Student: The target is a tyrosinase copper-binding domain-containing protein from Pezizomycotina.

Target sequence: MRFSLTTMVAALAAIPHATATLKDVDEWDILAGKALANQVLYQFTKPRYTDSECTPFNAAVRREWGSLTKQERKEYIDAVICLTKSPSKIDPALAPGARTRYDDFVAVHINQTLRIHTTGNFLTWHRYFTWAYEQALRNECGYTGYQPYWSWGKYVDDLLGSPIFDGSEYSMSGDGSYIPHDGPEVFEGVFLEPGNGGGCVTSGPFKNFTVNLGPLWVTLNVPGVEKQNGTGLDYNPRCLRRDINPDAARWTTVEEVVDLINNYRDISSFQDRLQGDFVNGYIGVHTGGHYTIGGDPAGDFYASPGDPAFFLHHAAIDRVFWTWQNLDPARRTFVVYGPTLLPGRGPSPNATLDDVQYFDVLAEAKTILSLFCKCREA

Starting minibinder: MDLDDEEFEELYDALREAAESGDFDKAAVVLATRAFARYLNKNSPDGRLTPEEREFAKLLVRLYR

Folding the sequences together gives this model.
Amino acid sequence: MRFSLTTMVAALAAIPHATATLKDVDEWDILAGKALANQVLYQFTKPRYTDSECTPFNAAVRREWGSLTKQERKEYIDAVICLTKSPSKIDPALAPGARTRYDDFVAVHINQTLRIHTTGNFLTWHRYFTWAYEQALRNECGYTGYQPYWSWGKYVDDLLGSPIFDGSEYSMSGDGSYIPHDGPEVFEGVFLEPGNGGGCVTSGPFKNFTVNLGPLWVTLNVPGVEKQNGTGLDYNPRCLRRDINPDAARWTTVEEVVDLINNYRDISSFQDRLQGDFVNGYIGVHTGGHYTIGGDPAGDFYASPGDPAFFLHHAAIDRVFWTWQNLDPARRTFVVYGPTLLPGRGPSPNATLDDVQYFDVLAEAKTILSLFCKCREA
Amino acid sequence: MDLDDEEFEELYDALREAAESGDFDKAAVVLATRAFARYLNKNSPDGRLTPEEREFAKLLVRLYR
């Protein structure tokens, strides 16, 4: 069906309202606008996937954290707190330290860490994991929006003044208290300068939050933070510690994101660059974001979802992947690359579109292929 | 719908007004988005956006919020 320009212009002008304030738009956002246009055209020119509910007209939209009002941020924060107060659903024999619904997410990530990092499962597993978290907020805790994302580059020059980490009631809390410490070793021979935190978070809605699982991979060099013996699934209650880190943030600039999206055109090079090329001292946007939060558990390879900022970071990682995919949707929609086990832990087959991802009590199991057949961010 | 340059500018002005109002018809925005994608394929096939096309992409980000 054809629509005239006059019809489109009339429809756009039919609902006048008070002028809204525009937020600053960066170069990643311009690429996202181009990606959106490509995706919409692709959907009109290709056969629909089997999901008839999924159209350009009803797609869910995740919003940038700083574009949310204080009330919208509070609604999200209250839903997260609700998950931290809801009883765990995971079998206590499997994860005795998982006491809350929030802990279920941490436990599943810990248990699968070696299969979901530096593997063909990395991007799609975290896409679905973030969607499952969003569904839990919405369906179990009354959240009416979608998972917000941390657009790192907007805030790299003032992390502690940013709406994400300023420590206000409308933020994801602030830094940990200061404890003198050495910076982390991200990978063999690759170091970051320390932040000015190291202790417990002292401000905002998560100052009294209890981390229950891990640590298994200690990156915070302060007294009293020690690797938990065993699987990381035993009960180990402690404060949330952060070390907000400007040195790590240098890897998450708008320029780094734009370079990644424009210049790494195959799934293999894109995914490898995004995760980090550690042997050459490049930590990448994924690692950079985790170490920008820093501390315990954010810097922990296994237990990182124990800090609620994890999900704003991974929503942004998924937006990078979404943007990259939709700059060339014909080539990039159905992509998978990599082994099924972390390199160095033994041989493994390569991932395929038919591989099934399992999420225990978080979500139903799905093939990698089925995760690409949605037109909405869920 | 295939836009010429005048129609592109007319659609841009309508979208800018919609973004400033904060209330608009989402179906019309989706159709405008398709028209923009077709315009890009015709006028910027190498993928480099003109200043005008960049402004249009910025408005789409705003309208899909």

All structures and outcomes here are computed predictions, not measurements.

In the first trial, should the binder substitution A32T be avoided?

Tutor: Yes, predicted binding drops. A32, in helix 2, only grazes the target's M8. Threonine also brushes target L12, but binder D23 loses its contact with target I15. The starting design remains the template, the best design so far, on which each trial builds.

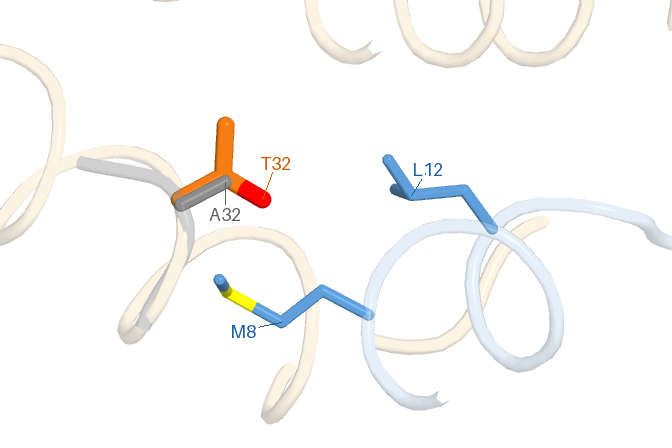
A32T beside target M8 and L12, with the old side chain gray, the new one orange and target residues blue. These views use one predicted model apiece and draw its polar contacts as dashes; the description keeps to bonds found in a majority of the models.

Student: Does the A32L variant bind more tightly than the template?

Tutor: No, it is predicted to bind far less tightly. No reliable bound arrangement emerges, so there are no new contacts to interpret. Together with threonine, leucine suggests that this spot near target M8 has little spare room.

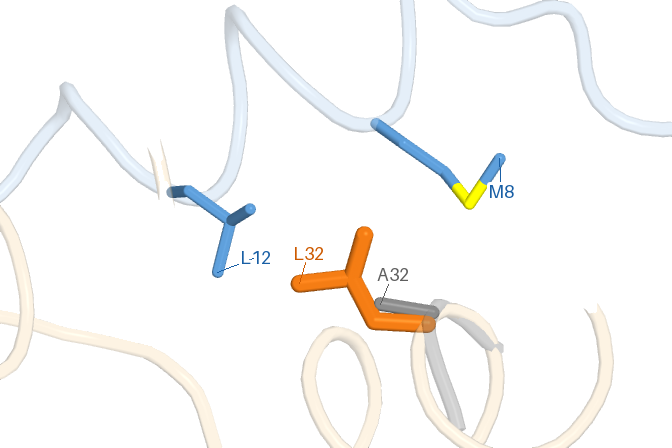
A32L laid onto the template's pose, with target M8 and L12.

Student: If the binder carried R34A/R54K, would it hold on more firmly?

Tutor: No, far less firmly in the prediction. Alanine at 34 in helix 2 still meets target F44. In helix 3, lysine keeps R54's contact with target I30 but loses its salt bridge to E27, despite having the same charge. Binder Y64 gains contacts, while F36 leaves target A37. The lost bridge may matter, but neither substitution is isolated.

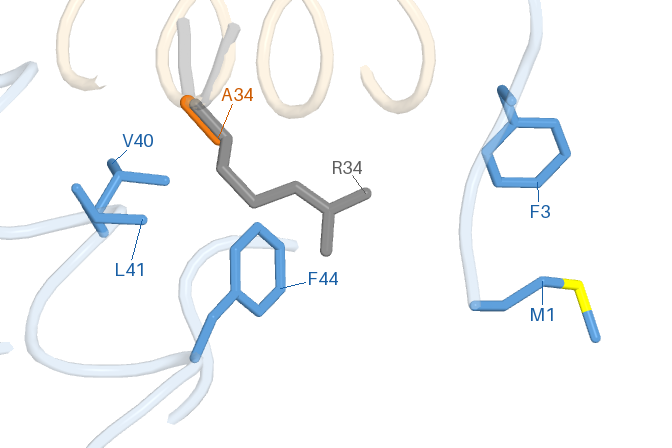
R34A with target M1, F3, V40, L41 and F44.

Student: How would E10W/T33W change the interaction?

Tutor: It is expected to weaken it greatly, and the binder can't be placed with confidence. In the template, E10 in helix 1 rests on target L5, and T33 in helix 2 lies against target L36, A37 and V40. Tryptophan may be too bulky between those helices, though either substitution could be responsible.

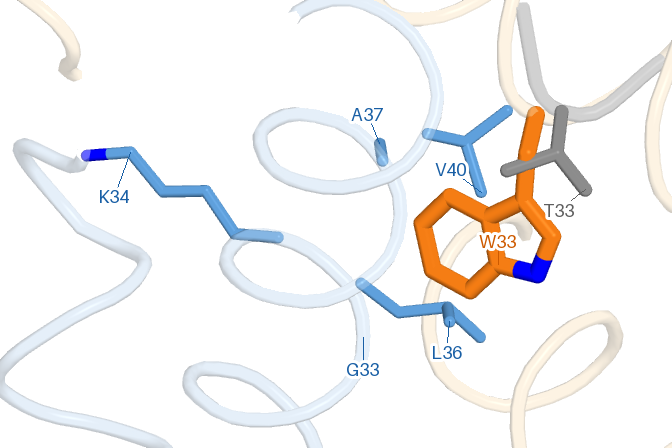
T33W laid onto the template's pose, with target G33, K34, L36, A37 and V40.

Student: Suppose A19I were introduced. What would happen to binding?

Tutor: It would probably weaken sharply, going by the prediction. A19 in helix 1 just brushes target A20, and the variant has no dependable pose. A branched side chain may keep the backbones from approaching closely.

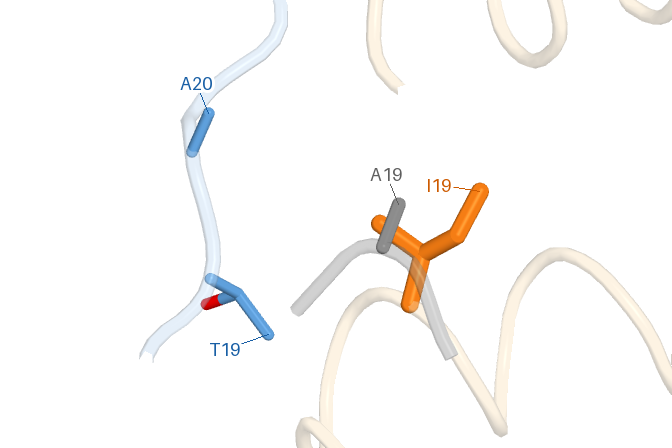
A19I with target T19 and A20.

Student: Should E20R/R34A be avoided?

Tutor: Yes, predicted binding drops steeply. In the template, E20 in helix 1 forms a backbone hydrogen bond with target A20, and R34 leans on target F44. The variant's placement is too uncertain to explain the loss. R34A appears in another poor pair too, which raises suspicion without proving it the cause.

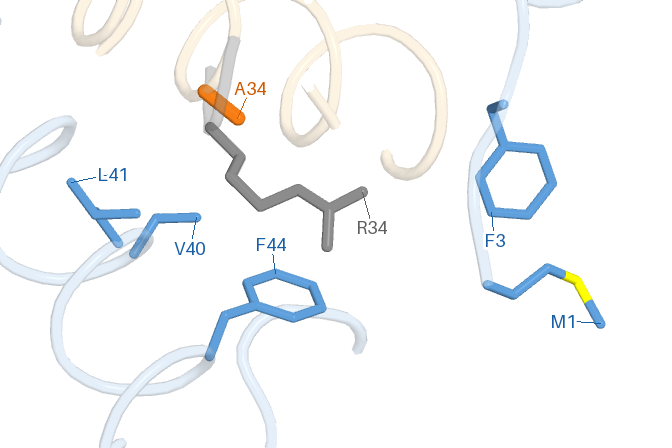
R34A laid onto the template's pose, with target M1, F3, V40, L41 and F44.

Student: Does D23H/A28Y bind more tightly than the template?

Tutor: No, less tightly as modelled. In the loop after helix 1, histidine keeps D23's contact with target I15 and adds A13 and P16. In helix 2, tyrosine adds target M8 to alanine's partners, A11 and L12. Binder E7 gains a salt bridge to target R2, while binder M1 loses target S4. These mostly added contacts don't explain the decline.

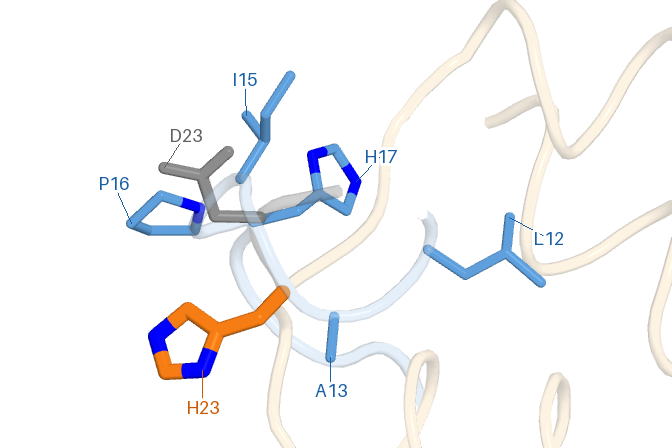
D23H with target L12, A13, I15, P16 and H17.

Student: With A32I/Y64M, would the binder hold on more firmly?

Tutor: No, the prediction is a looser hold, in a different pose. Isoleucine presses against target M8 and L12, where alanine hardly reaches M8. Position 64, in the binder's tail, moves from target L36 to I30 and K34. That fits a preference for a small residue at 32, but Y64M may contribute.

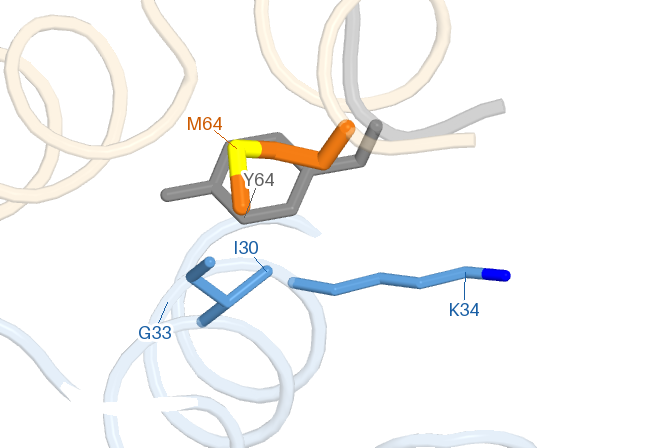
Y64M with target I30, G33 and K34, the old binder laid onto the new pose.

Student: How would K26R change the interaction?

Tutor: It is predicted to strengthen it. K26, in helix 2, has no consistent partner. Arginine lies against target F57 and hydrogen-bonds to the backbone of P56 and A59, while binder Y64 gains target V61. The guanidinium group, with several hydrogen-bond donors, plausibly suits this target loop's carbonyls. K26R joins the template.

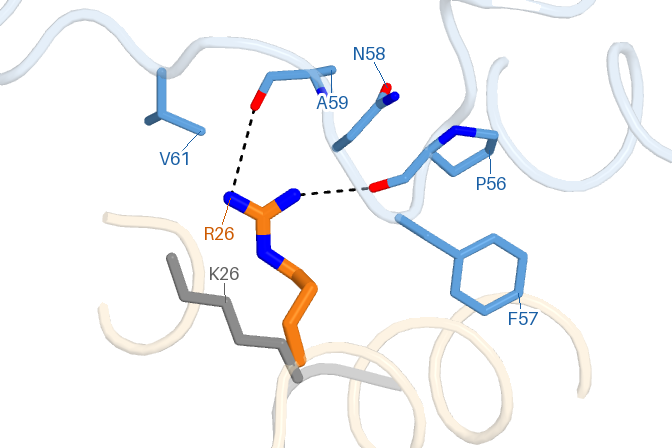
K26R with target P56, F57, N58, A59 and V61.

Student: Suppose E20M were introduced. What would happen?

Tutor: Probably little change in predicted binding. Methionine keeps glutamate's hydrogen bond to target A20. That bond joins the two backbones, which may be why this side-chain swap matters little. The template keeps E20.

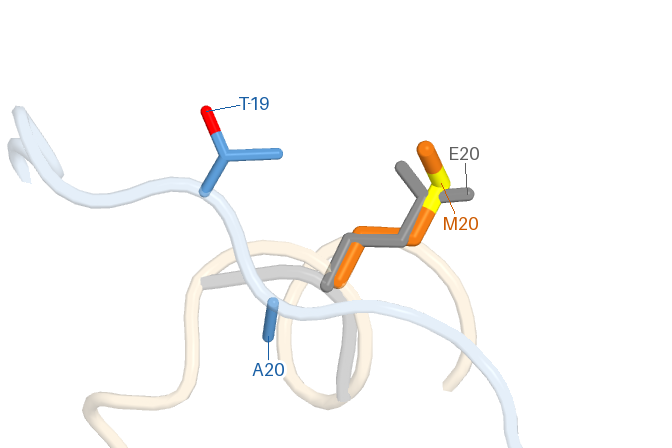
E20M with target T19 and A20.

Student: Should F24Y/T33A be avoided?

Tutor: No, it boosts predicted binding. In the binder's loop, F24 has no stable contact, and tyrosine only skims target A11 and L12. Alanine at 33 gives up target L36 but keeps A37 and V40. Binder Y64 now rests on target P56 and hydrogen-bonds to its backbone. A smaller residue may let the helices settle together, although this trial can't divide the credit. Both substitutions carry forward.

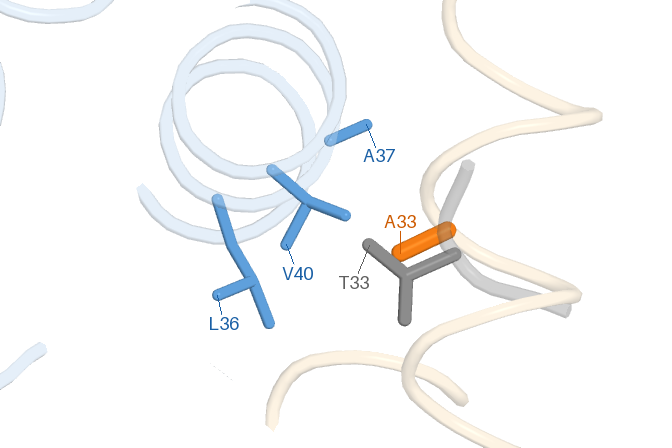
T33A with target L36, A37 and V40.

Student: Does D23R/R62V bind more tightly than this template?

Tutor: Yes, it is predicted to bind more tightly. D23 only lightly touches the target around A13 and P16, whereas arginine hydrogen-bonds to A13's backbone and lies against P16. Binder D25 also gains target I15. In helix 3, valine gives up R62's hydrogen bond to target T21's backbone and its contact with V25, but keeps L22 and adds A20. A donor for the target's backbone or a compact nonpolar group beside its leucine could each help. Both substitutions enter the template.

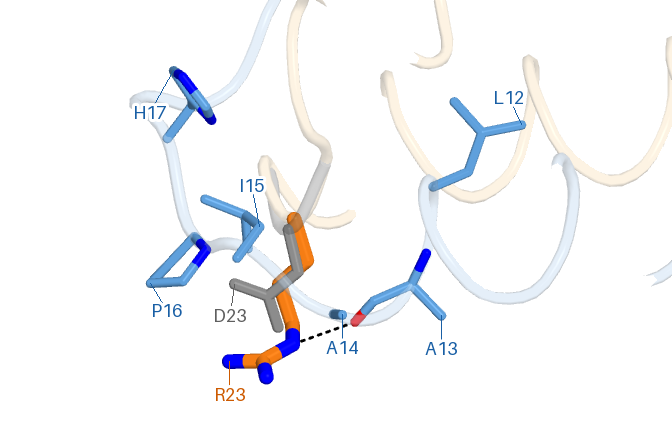
D23R with target L12, A13, A14, I15, P16 and H17.

Student: If the binder carried R34E, would it hold on more firmly?

Tutor: No, about as firmly as before in the prediction. Glutamate rests on target F44 just as arginine does, suggesting that the contact relies on the side chain's carbon stem more than its charge. R34 stays.

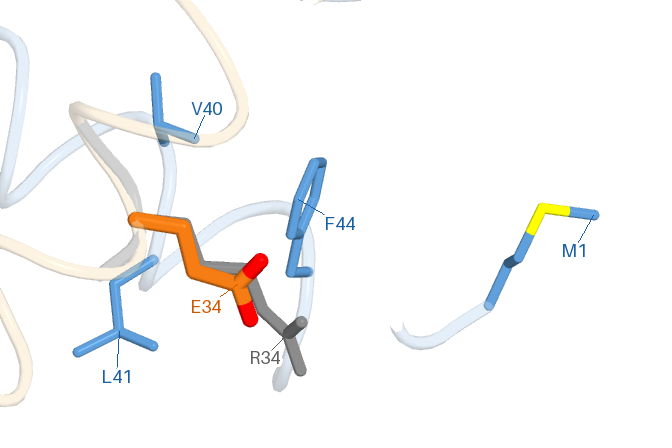
R34E with target M1, V40, L41 and F44.

Student: How would Y24F change the interaction?

Tutor: It isn't expected to change its strength. In the current template, Y24 contacts target L12 and H17 and makes backbone hydrogen bonds with L12, I15 and H17. Phenylalanine retains only the packing against H17, and the contacts don't explain why that costs so little. The hydroxyl seems dispensable, hinting that T33A drives the earlier gain, though the background now differs. Y24 stays.

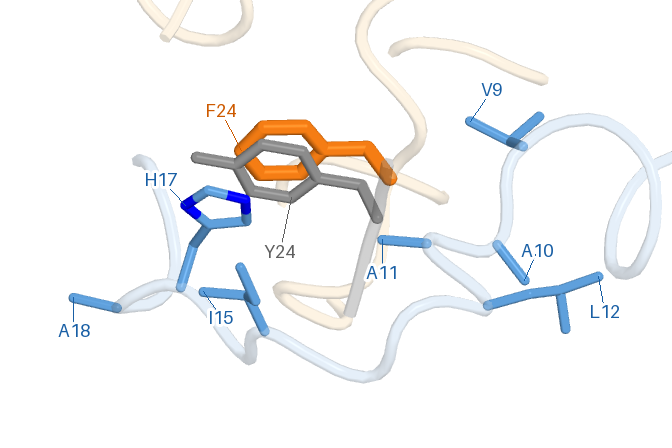
Y24F with target V9, A10, A11, L12, I15, H17 and A18.

Student: Suppose L15F/R54T were introduced. What would happen to binding?

Tutor: It would probably weaken, according to the prediction. Phenylalanine in helix 1 meets target L12 as leucine does. Threonine keeps target I30 but loses R54's salt bridge to E27. Binder M1 also leaves target S4 and L5, and binder R23 leaves target P16. Both R54 replacements lose the bridge and fare worse, but each has a companion substitution. The template is unchanged.

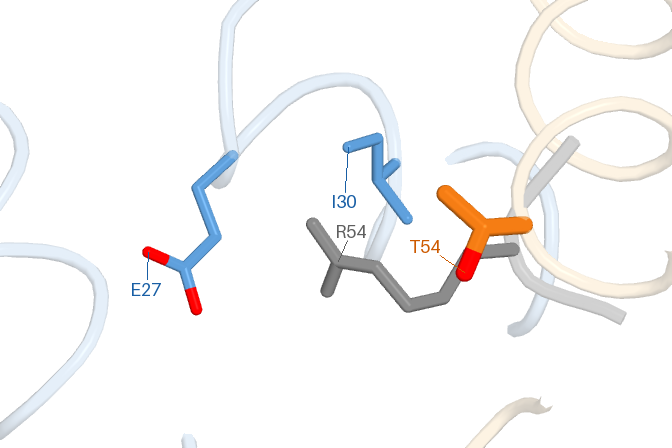
R54T with target E27 and I30.

Student: Which design is best overall?

Tutor: The one carrying D23R/F24Y/K26R/T33A/R62V. It is predicted to bind far better than the start, with a confidently modelled interface.

Final sequence: MDLDDEEFEELYDALREAAESGRYDRAAVVLAARAFARYLNKNSPDGRLTPEEREFAKLLVVLYR

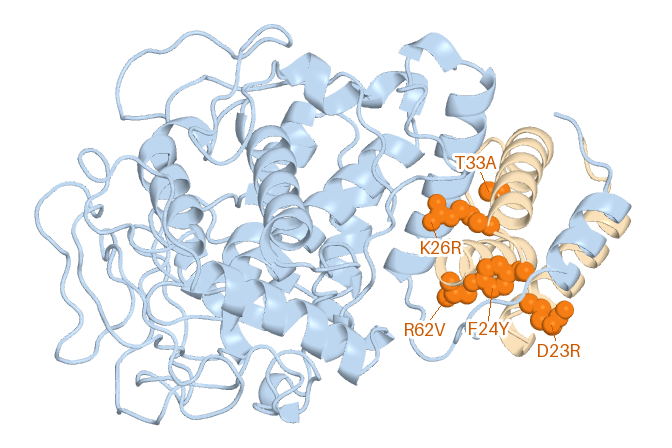
The final complex, with the target pale blue, the binder pale orange and side chains that differ from the start as orange spheres.

Student: What does this target want from a binder?

Tutor: The predictions favor a largely nonpolar face. Binder L11, L15, A28 and L31 cover the target's helix around L5, M8 and L12. Binder V30, A33 and A37 meet the target's A37, V40 and L41, and binder Y64 spans target L36, P56 and V61.

Around that face, they favor hydrogen-bond donors that reach the target's backbone. Arginine at 26 is the clearest case, while arginine at 23 comes paired with valine at 62. R54 seems worth keeping for its bridge to target E27. Binder position 20 tolerates methionine, 24 either phenylalanine or tyrosine, and 34 either charge.

Finally, they favor alanine at binder positions 19 and 32, and probably 33, so avoid bulk there. Be wary of alanine at 34 and of large aromatics at 10, 15 and 28, though that evidence comes only from paired substitutions.